Substitutions in a nanobody designed against PncC

The target is the nicotinamide-nucleotide amidohydrolase PncC from Pseudomonadota.

Target sequence: MKALQKLSQKLGEHLNHHNLILTTAESCTGGGVSAAITDIAGSSAWFDRAFITYSNEAKMEMLGVAEPTLVSHGAVSEETVIEMVQGAIKHSSANIGVSISGIAGPGGGSTEKPVGTVCFAWADENSWLKVATYHFDGDRAEVRHQAVEVAMKVLYEELEQRSTYSG

Starting nanobody, numbered sequentially along the chain: QVQLVQSGGGLVQAGGSLRLSCAASVRDFGFYNLGWYRQAPGKQRELVADINFLGITNYADSGKGRFTISRDNAKNTVYLQMNRLKPEDTAVYYCHAQSVVSGGEEAWGQGTQVTVSS

This is the structural model for those sequences.
């Protein structure tokens, strides 16, 4: 079993254990997270839907990202991914989510946000929020793949901690 | 740089009420978790209440049912309404703000004295 498929299977087991239903909000990964999730038979028990919001207009219309946030911080920003994950949870049946926005390349980078810059937010419907910015090496495909792995791994690690702490 | 300016406080008799206010000089107040802490003489600073960027509140047992934290993002302000005050509520109260973004700022207000006489 490929490492990503194994990660997805383990994540699904934890989501089931914690009675959590996942949603995703993807931009630069183009549905890669949801593809990895749905590779697992039975994932409909712990996965609700994915929002693929590739344009700023899609982020605003589908997820309710505020236009001032996009104007002030850009689509690749922690502020934007926070609003993306909030919107994904709000507009779904899910109670936990992950959002991703980044610059997979080869173009689109700047001095401040070079190619390989990817922002993430993870949240549940209660009080959990985790936000991070990664700077991945590699070409477009490698950046996108690493982003998918990080999105799922951080969720897995959080749920692992909840099992340990809540015992 | 975040600056937190507190107002309210003072002397009140037991059973009375006070409202503390804390105004923040920040651009994106909606991306901050906010809280109120207090420190009585000879004791460590302790959480009283917090309210996260989503508006979800959490209260320490000492003030639960008597204290209400709230936020007004349009005014960049966080409040603590304190009712049925007791002498053991006497302390210096501090507001606290923490940005939810990576590497974001953390700040404390200057403190305000609350004194509850019996």
């Amino acid at each position: 079993m490929k490492a990503l498929q194994k990660l997805s299977q383990k994540l699904g087991e934890h989501l089931n254990h914690h009675n959590l239903i996942l949603t995703t909000a993807e931009s630069c990964t183009g549905g890669g997270v949801s593809a990895a999730i749905t590779d697992i038979a039975g994932s409909s028990a712990w996965f609700d839907r994915a929002f693929i919001t590739y344009s700023n207009e899609a982020k605003m219309e589908m997820l309710g990202v505020a236009e001032p946030t996009l104007v002030s911080h850009g689509a690749v920003s922690e502020e934007t991914v926070i609003e993306m994950v909030q919107g994904a949870i709000k507009h779904s049946s899910a109670n936990i989510g992950v959002s991703i926005s980044g610059i997979a390349g080869p173009g689109g980078g700047s001095t401040e946000k070079p190619v390989g810059t990817v922002c993430f937010a993870w949240a549940d419907e209660n009080s959990w929020l985790k936000v991070a910015t990664y700077h991945f090496d590699g070409d477009r495909a490698e950046v996108r793949h690493q982003a998918v792995e990080v999105a799922m791994k951080v969720l897995y690690e959080e749920l692992e901690q909840r099992s340990t702490y809540s015992g | 740089q975040v600056q937190l300016v507190q107002s309210g406080g003072g002397l009140v008799q037991a059973g009375g009420s006070l409202r503390l206010s804390c105004a923040a000089s920040v651009r994106d107040f909606g991306f901050y978790n906010l809280g109120w802490y207090r420190q009585a003489p000879g004791k460590q600073r302790e959480l009283v209440a917090d309210i996260n960027f989503l508006g979800i509140t959490n209260y320490a047992d000492s003030g639960k049912g008597r204290f209400t934290i709230s936020r007004d993002n349009a005014k960049n302000t966080v409040y603590l309404q304190m009712n049925r005050l007791k002498p053991e509520d006497t302390a210096v109260y501090y507001c606290h703000a923490q940005s939810v973004v990576s590497g974001g700022e953390e700040a404390w207000g200057q403190g305000t004295q609350v004194t509850v006489s019996s």

Every structure and outcome here is a computed prediction, and none comes from a measurement.

Trial 1 makes the substitution F31Y, which is predicted to impair binding. F31, in the nanobody's CDR1 loop, rests against target residues E79, I82 and E83. With tyrosine there, the nanobody cannot be placed reliably on the target. The added hydroxyl may be hard to accommodate against this helical surface. The starting design remains the template, the best design so far on which each trial builds.

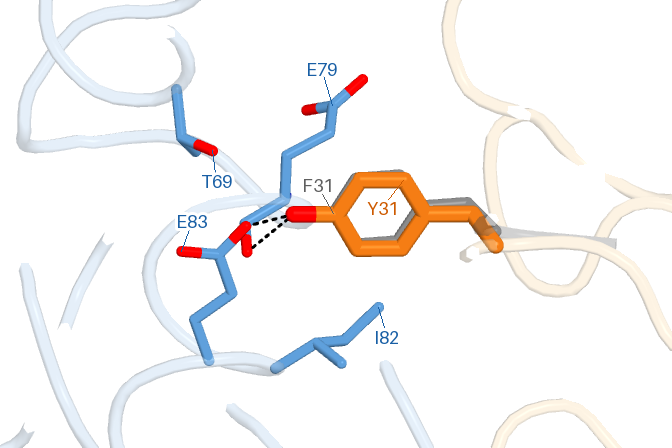
F31Y beside target residues T69, E79, I82 and E83, with the old side chain gray, the new one orange and the target's residues blue. Here and below, any dashes link polar atoms that lie close in one sampled model; some don't hold up in repeat predictions, and the text doesn't count them.

Trial 2, F31Y/I56S, is also predicted to impair binding. The second substitution shortens a CDR2 side chain that lies against the target's N126. No dependable complex emerges, and since F31Y is unfavorable alone, the serine's own effect is unknown.

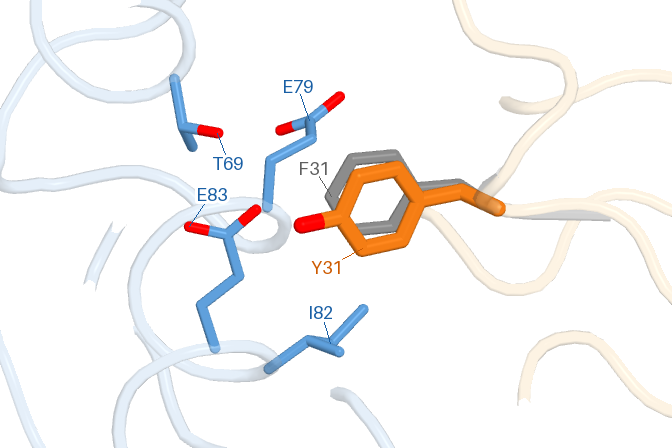
F31Y laid onto the earlier design's pose, near target residues T69, E79, I82 and E83.

In trial 3, F31W/V100D is predicted to impair binding. Tryptophan enlarges the ring at position 31, while aspartate puts a charge where V100, in CDR3, meets the target's hydrophobic L129. Crowding or a partly buried charge could be responsible, but the variant's position is too uncertain to tell.

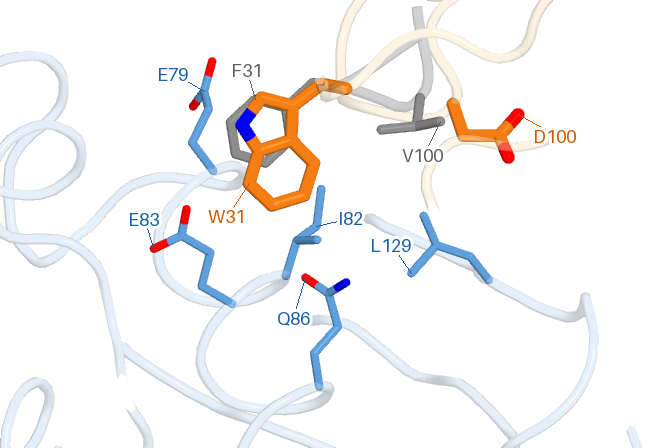
F31W/V100D laid onto the earlier design's pose, with target residues E79, I82, E83, Q86 and L129.

Trial 4 combines I56N/V101L/S102A, and the prediction is impaired binding. In the template, I56 touches the target's N126 and V101 lies against its E78 and E79. The nanobody's S102 hydrogen bonds to E78 through backbone and side chain, and to the backbone of target V131. Alanine lacks serine's hydroxyl, a plausible cost, though the variant gives no trustworthy structure and the three effects cannot be separated.

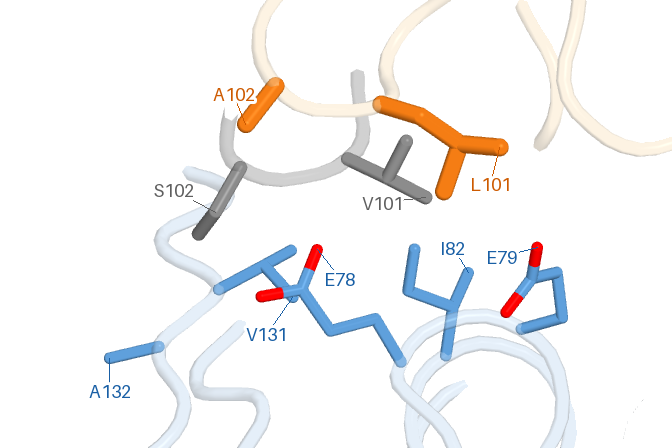
V101L/S102A with target residues E78, E79, I82, V131 and A132.

Trial 5, L54F/I56L, is predicted to improve binding. In CDR2, F54 keeps the leucine's contact with target Q86, while L56 keeps target N126 and also reaches S127. A flat ring may cover glutamine better, and leucine's different branching may extend its reach. Either could account for the gain, and both enter the template.

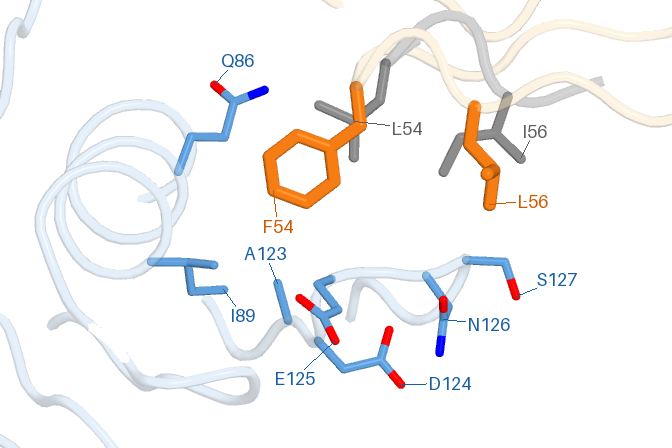
L54F/I56L with target residues including Q86, N126 and S127.

In trial 6, S102T is predicted to impair binding. Like the serine it replaces in CDR3, threonine hydrogen bonds to the target's E78 through backbone and side chain. The contacts therefore do not explain the loss, and the template keeps serine.

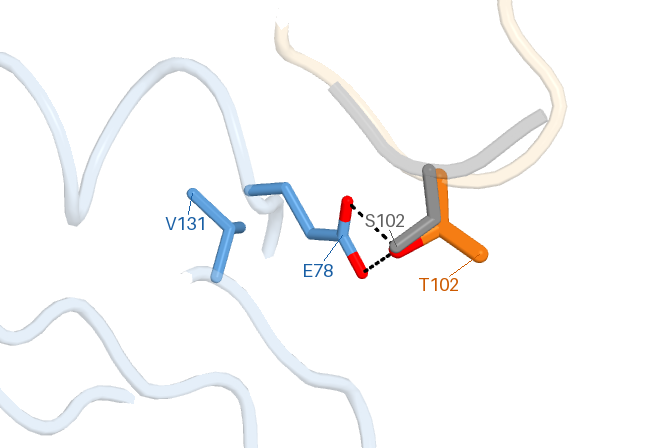
S102T beside target residues E78 and V131.

Trial 7 makes N33D/L56S and is predicted to impair binding greatly. N33, in CDR1, has no stable contact with the target, whereas L56 lies against its N126 and S127. Serine offers less packing surface, and aspartate adds negative charge to a nanobody facing an acidic site. Either might matter, but the variant has no well-defined placement to inspect.

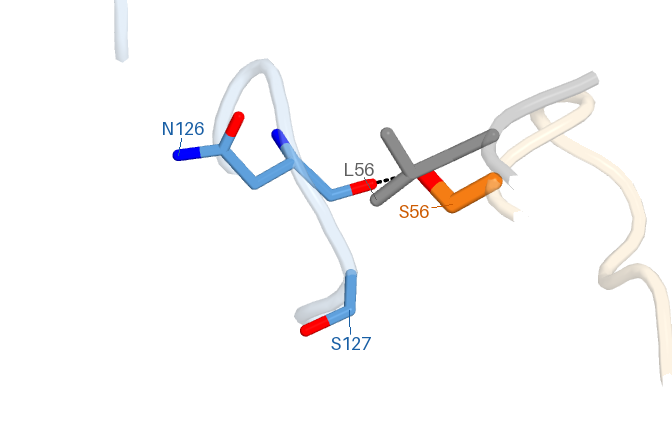
L56S beside target residues N126 and S127.

For N52T, in trial 8, the prediction is impaired binding. N52, in CDR2, only grazes the target's N126 and S127, yet threonine leaves the arrangement of the complex uncertain. Such light contacts offer little explanation.

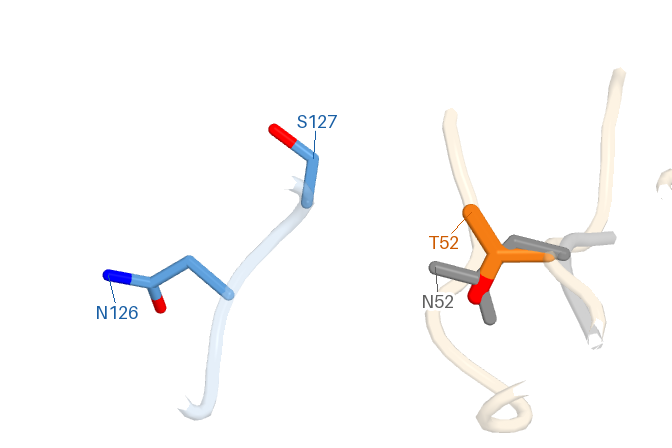
N52T near target residues N126 and S127.

Trial 9, F54V, is predicted to impair binding severely. The ring that rests on target Q86 becomes a short, branched side chain, and the nanobody no longer settles into a reliable position. Valine may fall short of Q86 while offering no polar group to make another kind of contact.

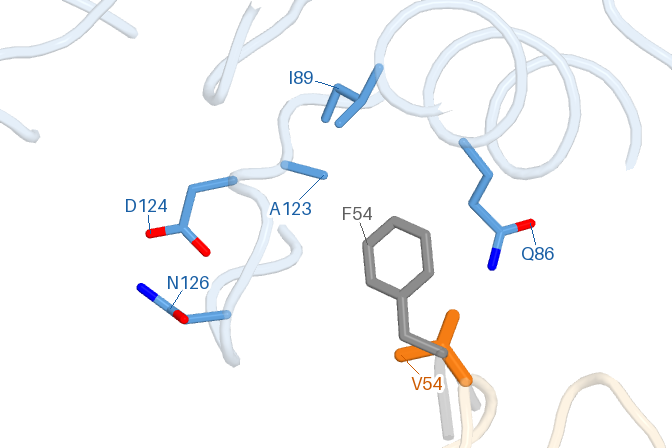
F54V with target residues Q86, I89, A123, D124 and N126.

In trial 10, S99G is predicted to leave binding about the same. Neither serine nor glycine makes a lasting contact with the target from this CDR3 position. The template keeps S99.

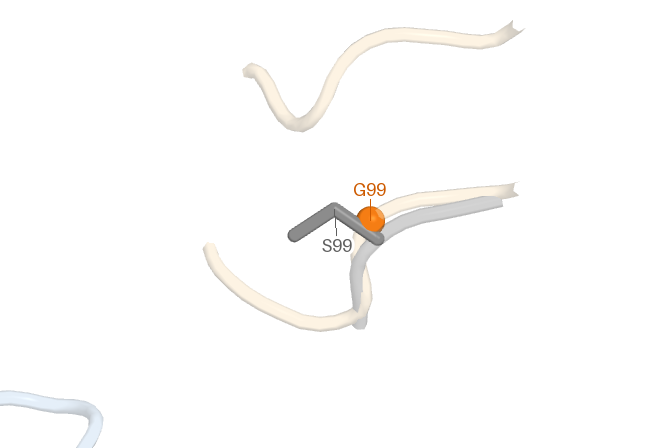
S99G, with no target residue close enough to be drawn.

Trial 11 makes G30Q, which is predicted to improve binding. Glycine at this CDR1 position has no consistent contact, while glutamine brushes the target's T69 and E83. A long, neutral, polar side chain plausibly suits those neighbors, although the contact is too faint to be a firm explanation. Q30 joins the template.

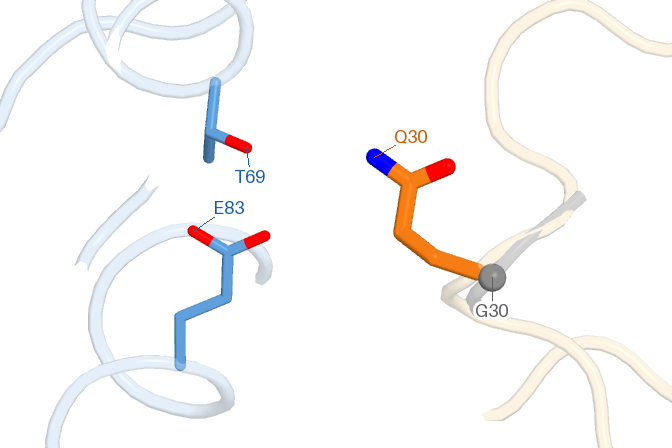
G30Q beside target residues T69 and E83.

Trial 12, D28N/F31Y/F54L, is predicted to impair binding greatly. It removes the charge from the nanobody's D28, which hydrogen bonds to target H73, repeats the tyrosine at position 31, and restores leucine opposite target Q86. The resulting complex is uncertain, and with F31Y already unfavorable alone, this does not establish that D28 needs its charge.

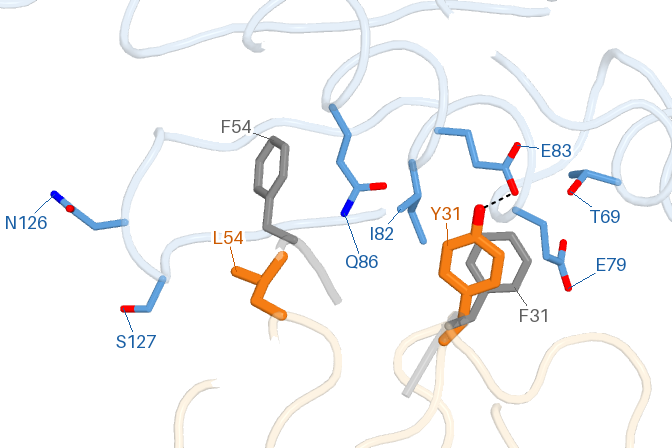
F31Y/F54L with target residues including E79, I82, E83 and Q86.

In trial 13, F31N/F53Y is likewise predicted to impair binding severely. F53, in CDR2, sits against the target's I82, Q86 and L129, sharing I82 with the nanobody's F31. Replacing the F31 ring with a small amide probably sacrifices hydrophobic packing. The variant cannot be positioned reliably, however, and neither substitution is isolated.

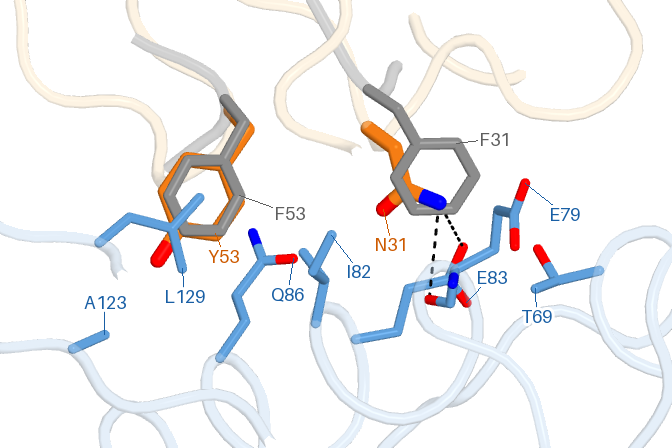
F31N/F53Y with target residues including E79, I82, E83, Q86 and L129.

Trial 14 repeats S99G, and this time it is predicted to improve binding. Position 99 still makes no lasting contact before or after, so contacts do not explain the gain. Glycine may let CDR3 adjust in a template that now carries Q30, or the difference from trial 10 may reflect variation between predictions. G99 is carried forward.

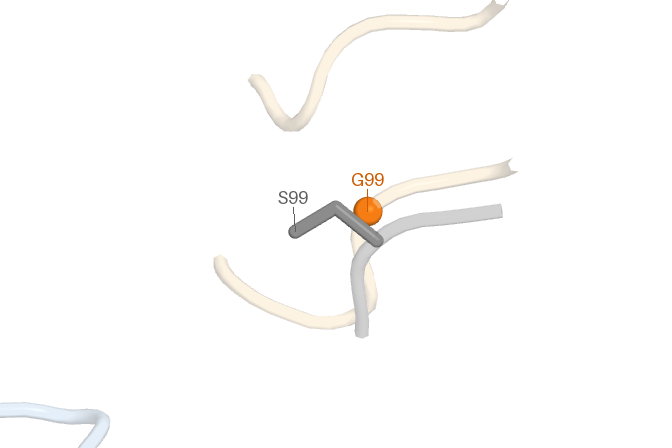
S99G, with no target residue near enough to appear.

Trial 15 combines N52M/F54N/S102T and is predicted to improve binding. Methionine at 52 loses the light touch on target N126 and S127. Position 54 trades packing against target Q86 for a hydrogen bond to the backbone of N126, something an amide can offer and the leucine, phenylalanine and valine side chains cannot. T102 preserves the hydrogen bonds to target E78. The new bond is an appealing explanation, especially as S102T alone is unfavorable in trial 6, but the gain belongs to the combination. All three enter the template.

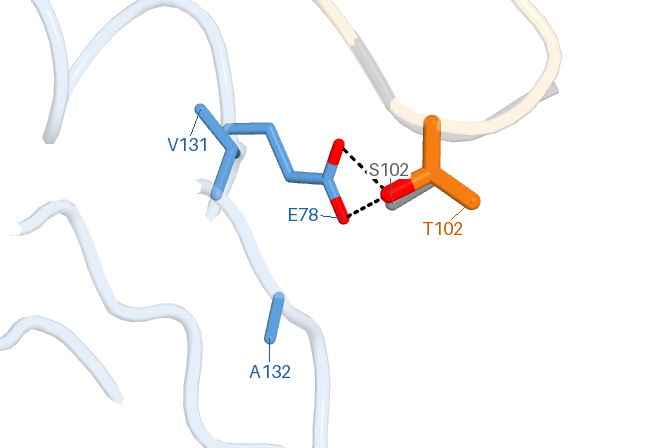
S102T with target residues E78, V131 and A132.

For F53Y/L56S, in trial 16, the prediction is improved binding. Y53 keeps the ring's contacts with target I82, Q86 and L129. S56 still touches target N126 but gives up S127, which the nanobody's M52 now contacts instead. Each substitution has appeared in an unfavorable pair, so those results did not condemn them individually. The remodelled CDR2 may accommodate a small residue at 56 because methionine covers the surface it leaves. Both are kept.

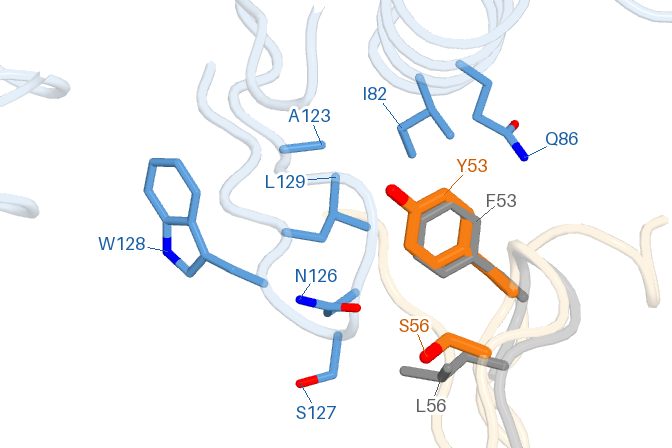
F53Y/L56S with target residues including I82, Q86, N126, S127 and L129.

Trial 17, F31W, is predicted to impair binding greatly. With tryptophan replacing the phenylalanine against target E79, I82 and E83, no dependable complex is found. This isolates a substitution that trial 3 makes in a pair. Taken with F31Y, it suggests that this surface favors phenylalanine's particular size and shape over other aromatic rings.

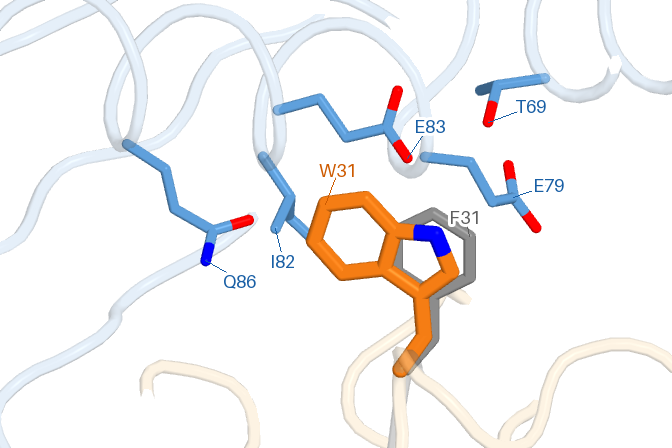
F31W laid onto the earlier design's pose, with target residues T69, E79, I82, E83 and Q86.

In trial 18, V101A is predicted to impair binding severely. The nanobody's V101 lies against target E78 and E79, and trimming it leaves the placement uncertain. Glutamate has a nonpolar stretch behind its charged tip, which valine probably covers better than alanine can. The template keeps V101.

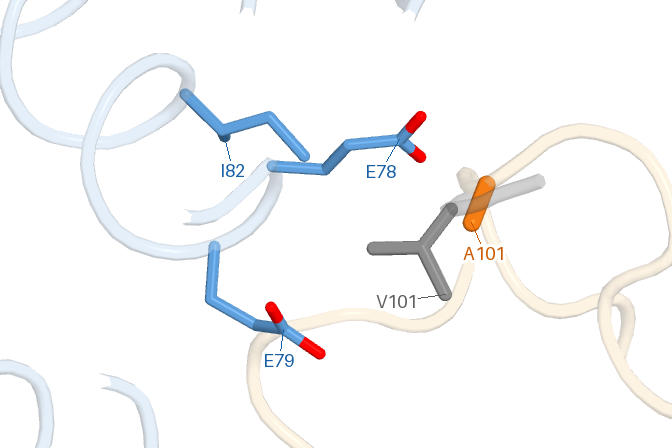
V101A laid onto the earlier design's pose, beside target residues E78, E79 and I82.

The best design overall is the template from trial 16, carrying G30Q/N52M/F53Y/L54N/I56S/S99G/S102T relative to the start. It is predicted to bind far better than the starting nanobody, and its interface is modelled with confidence.

Final sequence: QVQLVQSGGGLVQAGGSLRLSCAASVRDFQFYNLGWYRQAPGKQRELVADIMYNGSTNYADSGKGRFTISRDNAKNTVYLQMNRLKPEDTAVYYCHAQGVVTGGEEAWGQGTQVTVSS

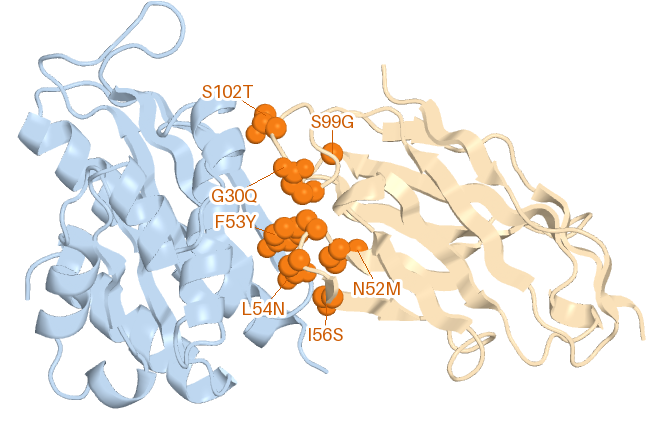
The whole final complex, with the target pale blue, the nanobody pale orange and the side chains that differ from the start as orange spheres.

The predictions favor a binder that meets this target's acidic helical face with well-fitted nonpolar side chains. The clearest cases are phenylalanine at 31, against target E79, I82 and E83, and valine at 101, against E78 and E79. An aromatic ring at 53 spans target I82, Q86 and L129, and valine at 100 also covers L129, though neither position is tested alone.

Around that packing, the favored design places hydrogen-bonding groups: D28 to target H73, N54 to the backbone of target N126, and a hydroxyl-bearing residue at 102 to target E78. The nanobody's M52 and S56 cover the target loop at S127 and N126, and are supported only in combination with other changes. Glutamine at 30 and glycine at 99 are also favored, with little or no direct contact.

The predictions argue against tyrosine or tryptophan at 31, alanine at 101, valine at 54 and threonine at 52, and against threonine at 102 without its accompanying CDR2 changes. Asparagine at 31 and aspartate at 33 or 100 also look risky, although that evidence comes only from combined substitutions.